Biochemist: The target is a cystatin domain-containing protein from Pyroglyphidae mites, or possibly one domain of it: MSKPKQQDDHSKVGPICGGIAPESAEIDPNVREMVKKFQPKVEQKFGRKFQRFEPIKIRTQLVAGTNYFVKCHIGGDDYVHLRIYEPLPCMSKQPELIAIHPEMKKLNDPLDYFE

The starting binder is a nanobody: QVQLQESGGGLVQAGGSLRLSCAASGGTSSTYTMAWFRQAPGKAREFAAGINWRLNYTDYEDSVKGRFTISRDNAKNTMYLQMNSLKPEDTAVYYCAAGRRGYRVSFSREEFYDYWGKGTQVTVSS

How does it sit?

Structural biologist: Every structure and outcome here is a computed prediction, untested by experiment. Numbering is sequential along each chain, rather than by an antibody scheme. CDR3 lies along the target's strand from E96 to I100, with binder Y103 reaching the loops beyond. In CDR2, L55, Y57, T58 and D59 meet a target helix carrying K41, Q44 and K45.

Biochemist: What does Y103M do in CDR3?

Structural biologist: The tyrosine's backbone hydrogen-bonds to target I100 and E115, and it rests against target H101, P102, F114 and E115. The mutant ranks about the same, so tyrosine stays. Methionine keeps everything but the E115 contacts, and binder S106 gains a backbone bond to target I98. A large hydrophobic side chain seems adequate even without a ring.

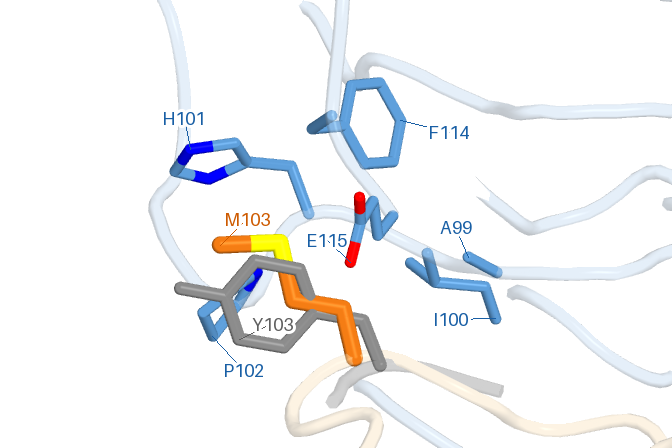
Y103M beside target I100, H101, P102, F114 and E115, with the old side chain gray, the new one orange and target residues blue. Only one of the repeated predictions is pictured each time, with dashes for its possible hydrogen bonds; the discussion ignores those that don't recur across predictions.

Biochemist: What about R109V, also in CDR3?

Structural biologist: The arginine forms a salt bridge with target E96. This mutant ranks far worse and has no reliable placement. Valine is short and nonpolar, so it probably leaves that carboxylate without a partner.

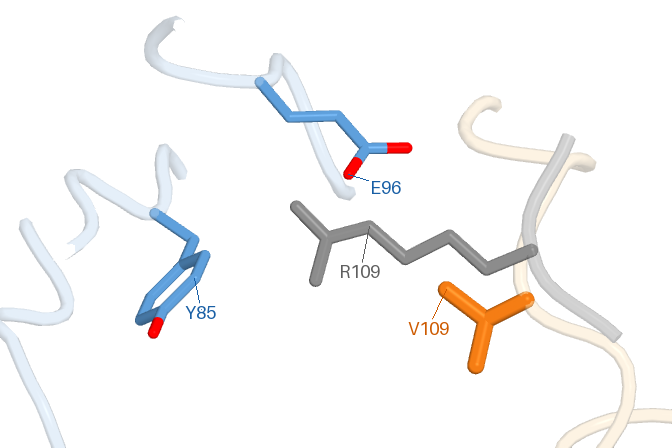
R109V with target Y85 and E96.

Biochemist: And Y103H?

Structural biologist: That replaces the tyrosine lying against target H101, P102, F114 and E115. It is predicted to weaken binding, and the pose becomes uncertain. Histidine is smaller and more polar than tyrosine or methionine, which may suit the proline and phenylalanine poorly.

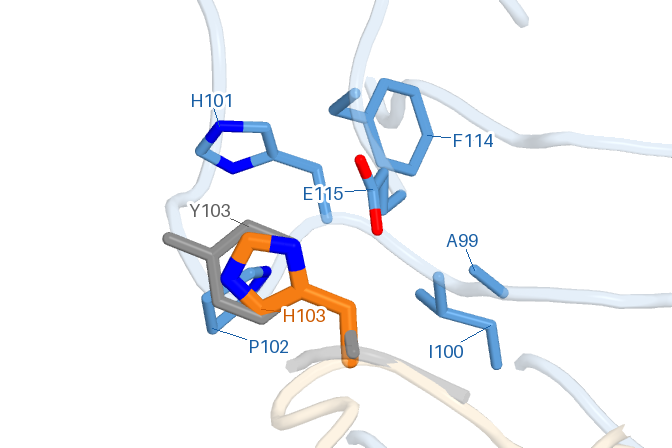
Y103H near target H101, P102, F114 and E115.

Biochemist: How does R109H fare?

Structural biologist: It replaces the arginine paired with target E96. The mutant ranks better and becomes the running best. Histidine both hydrogen-bonds to E96 and packs against it. Apparently a salt bridge is unnecessary when a compact polar side chain can engage the glutamate.

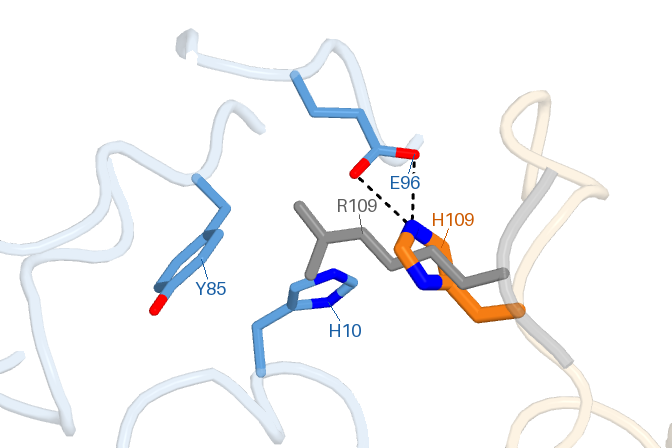
R109H with target H10, Y85 and E96.

Biochemist: With H109 in place, what does D59E do in CDR2?

Structural biologist: The aspartate makes a salt bridge to K41 on the target helix. The mutation is expected to reduce affinity, so D59 stays. Glutamate makes the same bridge, leaving the contacts no help as an explanation. Its extra length and flexibility may carry a cost.

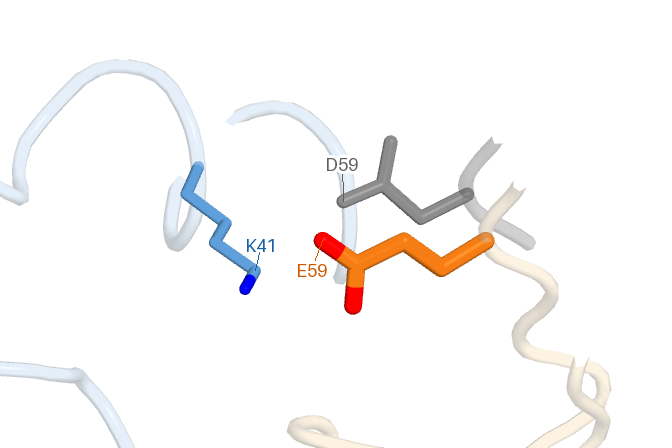
D59E opposite target K41.

Biochemist: Take Y103T, V105I and S106T together.

Structural biologist: Y103 lies against target H101, P102 and F114. V105 contacts target L97, A99 and I100 and pairs its backbone with I98, while S106 hydrogen-bonds to target E96 and touches I98. The mutant ranks far worse, with no trustworthy pose. Threonine may leave a gap at 103, or added bulk may crowd the strand, but the effects cannot be separated.

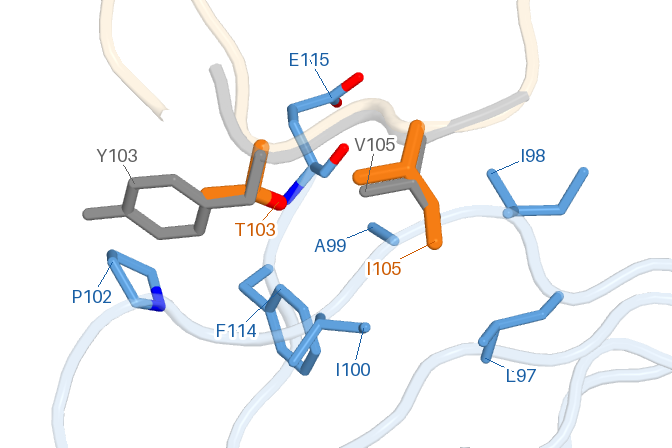
Y103T and V105I along target L97 to I100, with P102, F114 and E115.

Biochemist: What about L55I in CDR2?

Structural biologist: In the running best, the leucine touches only target P102. The mutation is predicted to strengthen binding and is carried forward. Isoleucine packs against both P102 and target K45, and a backbone hydrogen bond links it to K45. Branching nearer the main chain may settle the loop against the helix.

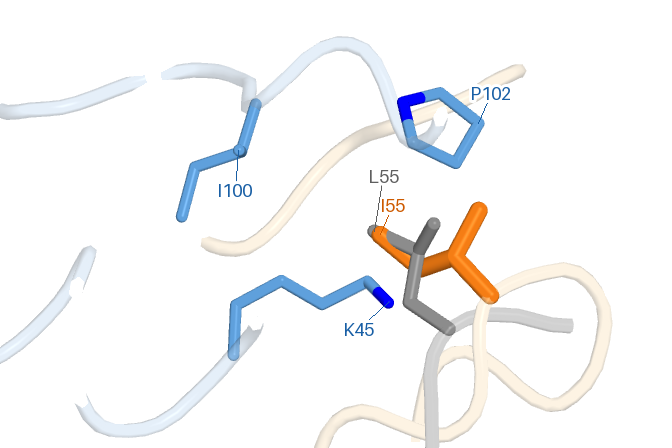
L55I with target K45, I100 and P102.

Biochemist: How do G102H, R104M and D114N do as a set?

Structural biologist: All are in CDR3. G102 grazes target E115, R104 brushes target I98, A99 and E115, and D114 has no lasting contact. The set is expected to enhance affinity and gives the new running best. Binder H102 forms a backbone hydrogen bond with E115, while M104 remains marginal and N114 stays out of contact. Binder R101 now packs on E115, though it also nears the like-charged target R83, and binder Y57 loses target Q44. A firmer hold on E115 may explain the gain, but no single mutation can take the credit.

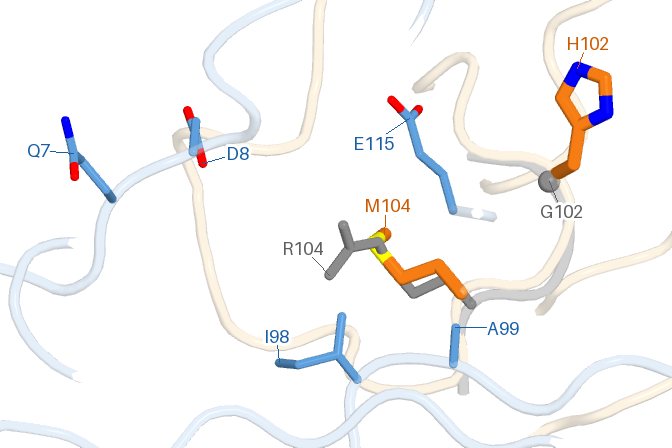
R104M and G102H with target Q7, D8, I98, A99 and E115.

Biochemist: On that background, what does Y103R do?

Structural biologist: The tyrosine has backbone bonds to target I100 and E115 and packs on target H101, P102 and F114. The mutant ranks far worse. Arginine keeps the packing and the I100 bond and adds a hydrogen bond to target H101, while binder Y57 regains target Q44. However, binder residues 102 and 103 both lose their backbone bonds to E115. A charged group probably fits this largely hydrophobic patch badly.

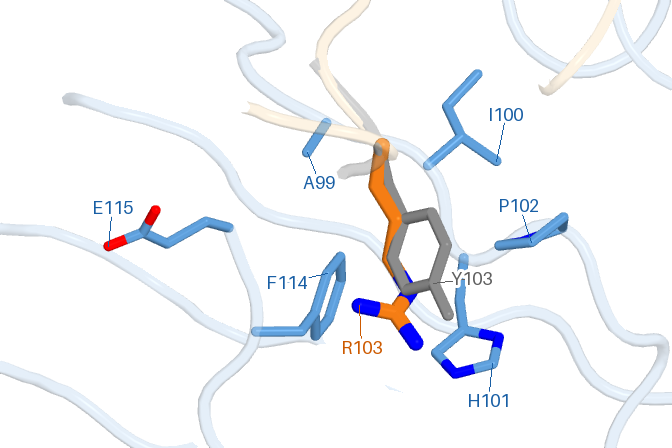
Y103R among target I100, H101, P102, F114 and E115.

Biochemist: And Y57F with S108F and E111M?

Structural biologist: Y57 in CDR2 leans on target K45. In CDR3, S108 only skims target E96, and E111 target K5. The combination is predicted to weaken binding greatly. Yet F57 packs on target K41, Q44 and K45, F108 on E96, binder Y103 on E115 and binder F112 on I98, although M111 drops out of contact. These contacts do not explain the loss. Stripping polar groups from beside charged target residues may contribute.

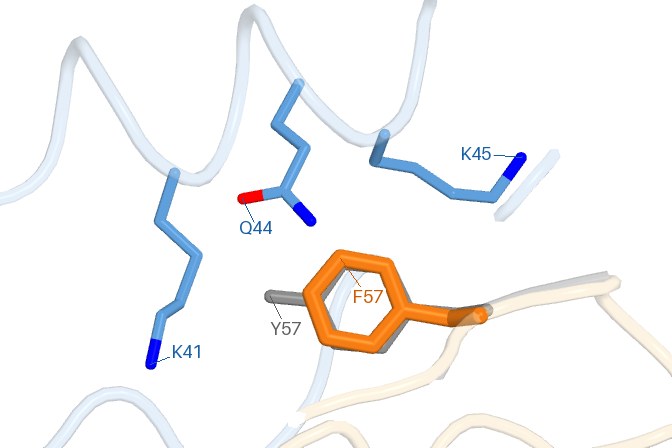
Y57F beside target K41, Q44 and K45.

Biochemist: What happens with I55L, S106D and F112L?

Structural biologist: I55 contacts target K45 and P102. S106 hydrogen-bonds to target E96 and to the backbone of I98, packing against both, and F112 just reaches I98. The mutant ranks far worse and cannot be placed with confidence. Aspartate next to E96 could bring charge repulsion, though the other mutations may share the blame.

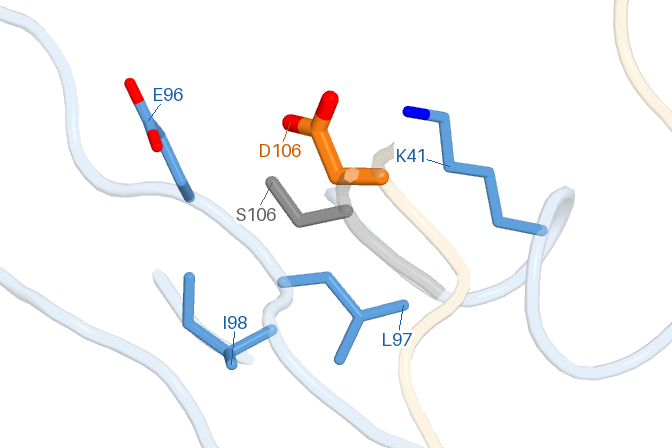
S106D with target K41, E96, L97 and I98.

Biochemist: How about Y57H, M104R and S106N?

Structural biologist: Y57 rests on target K45, M104 lightly touches target I98, A99 and E115, and S106 sits against target E96 and I98. Affinity is expected to fall sharply, and no dependable pose emerges. Asparagine may be too large for the serine's place on the strand, but it is not tested alone.

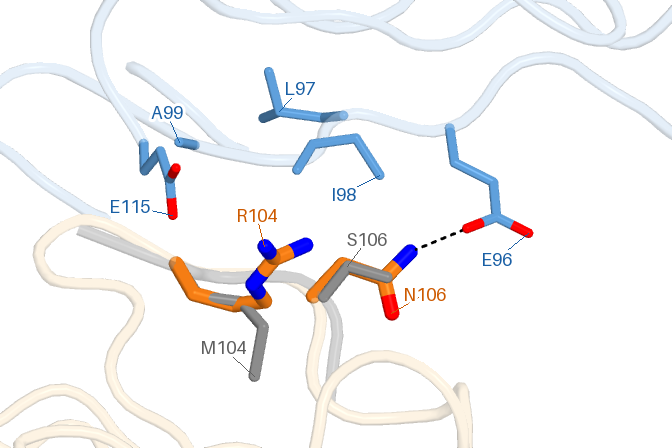
S106N and M104R with target E96 to A99 and E115.

Biochemist: What does I55L do by itself?

Structural biologist: The isoleucine packs on target K45 and P102, with a backbone hydrogen bond to K45. Going back to leucine ranks worse. Both packing contacts survive, but the hydrogen bond goes. This agrees with the earlier swap and suggests that side-chain shape helps position the loop.

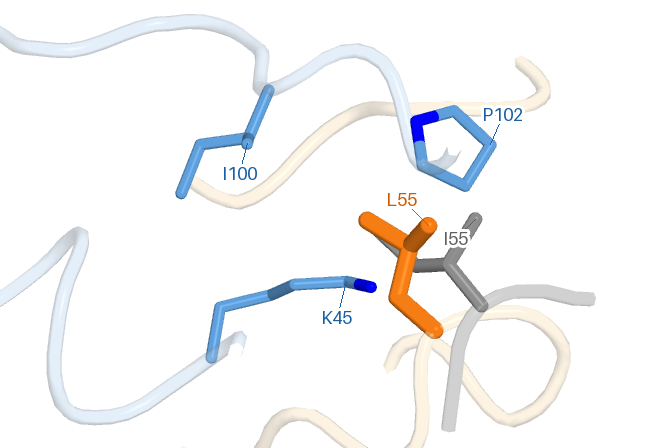
I55L near target K45, I100 and P102.

Biochemist: And Y103G?

Structural biologist: That removes the side chain covering target H101, P102 and F114. Binding is predicted to weaken severely. The backbone bonds to target I100 and E115 remain, but the packing at 103 vanishes. Binder I55 also loses its bond to target K45, while binder F112 gains packing on I98. Backbone pairing evidently cannot make up for leaving that patch bare.

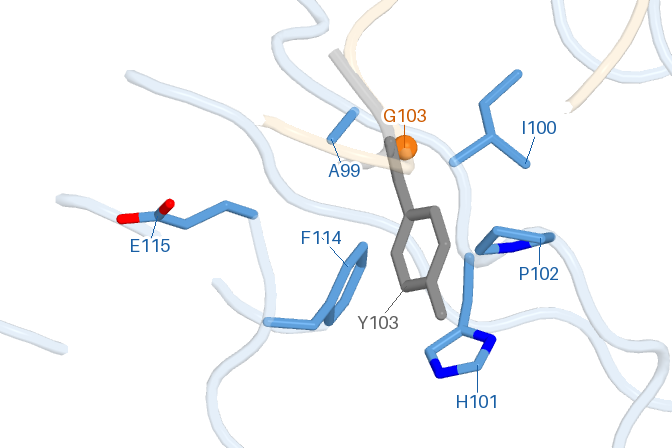
Y103G with target I100, H101, P102, F114 and E115.

Biochemist: What about Y103F, H109P and F112K together?

Structural biologist: Y103 covers that same patch, H109 hydrogen-bonds and packs with target E96, and F112 grazes target I98. The mutant ranks far worse. Phenylalanine keeps the tyrosine's contacts, whereas neither P109 nor K112 holds on to the target. Losing a partner for E96 is a plausible cause, consistent with R109V, though it is not isolated here.

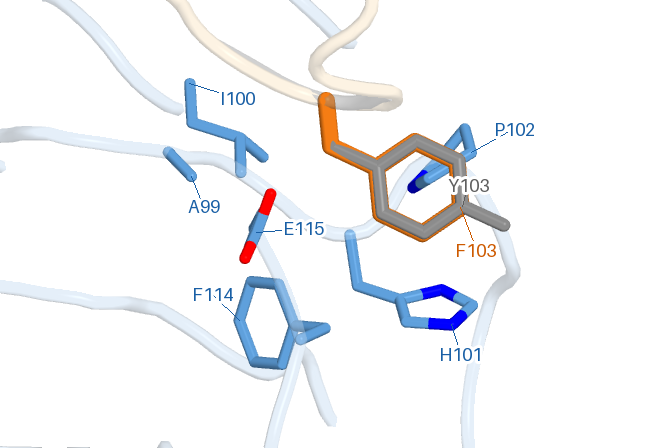
Y103F against target H101, P102, F114 and E115.

Biochemist: And D59T with Y103F and S106P?

Structural biologist: D59 pairs with target K41, Y103 lies on target H101, P102 and F114, and S106 bonds to target E96 and I98. This combination is expected to reduce affinity greatly, and its placement is unreliable. Threonine cannot form a salt bridge, and proline lacks both serine's hydroxyl and a backbone NH. Either could matter, so phenylalanine's own effect remains unknown.

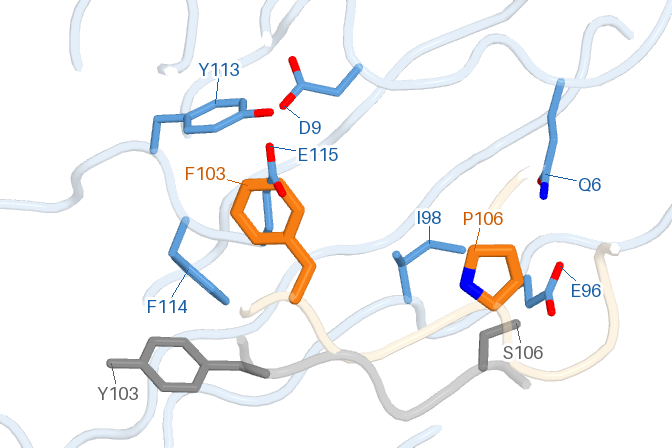
Y103F and S106P, overlaid on the running best's pose, with target E96, I98, F114 and E115.

Biochemist: Which design comes out best overall?

Structural biologist: The one carrying L55I, G102H, R104M, R109H and D114N. It ranks far better than the start and has a confidently predicted interface, which also includes a salt bridge from binder R101 to target D8. Its sequence is: QVQLQESGGGLVQAGGSLRLSCAASGGTSSTYTMAWFRQAPGKAREFAAGINWRINYTDYEDSVKGRFTISRDNAKNTMYLQMNSLKPEDTAVYYCAAGRRHYMVSFSHEEFYNYWGKGTQVTVSS

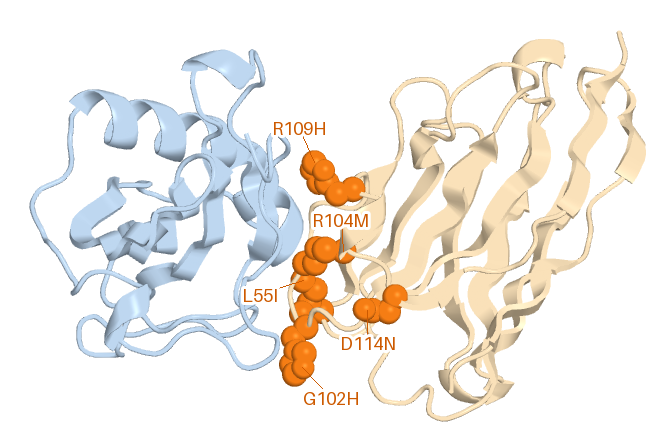
The whole final complex, with the target pale blue, the binder pale orange and side chains that differ from the start as orange spheres.

Biochemist: So what does this target want from a binder?

Structural biologist: The predictions favor a CDR3 that pairs its backbone with target I98, I100 and E115. Binder position 103 needs a large hydrophobic side chain over target P102 and F114: tyrosine serves, and methionine matches it in the starting design. Position 109 needs a polar partner for target E96, with histidine ahead of arginine. V105 and the small, polar S106 seem worth keeping along the strand, though they change only in combinations. H102, M104 and N114 are favored as a set.

In CDR2, the predictions prefer isoleucine to leucine at 55, against target K45 and P102, and aspartate to glutamate at 59, opposite target K41, with Y57 retained on K45. They argue against glycine, histidine or arginine at 103, against a side chain at 109 that cannot hydrogen-bond to E96, and, more tentatively, against bulk, negative charge or proline at 106. Extra packing alone is no guarantee of a better design.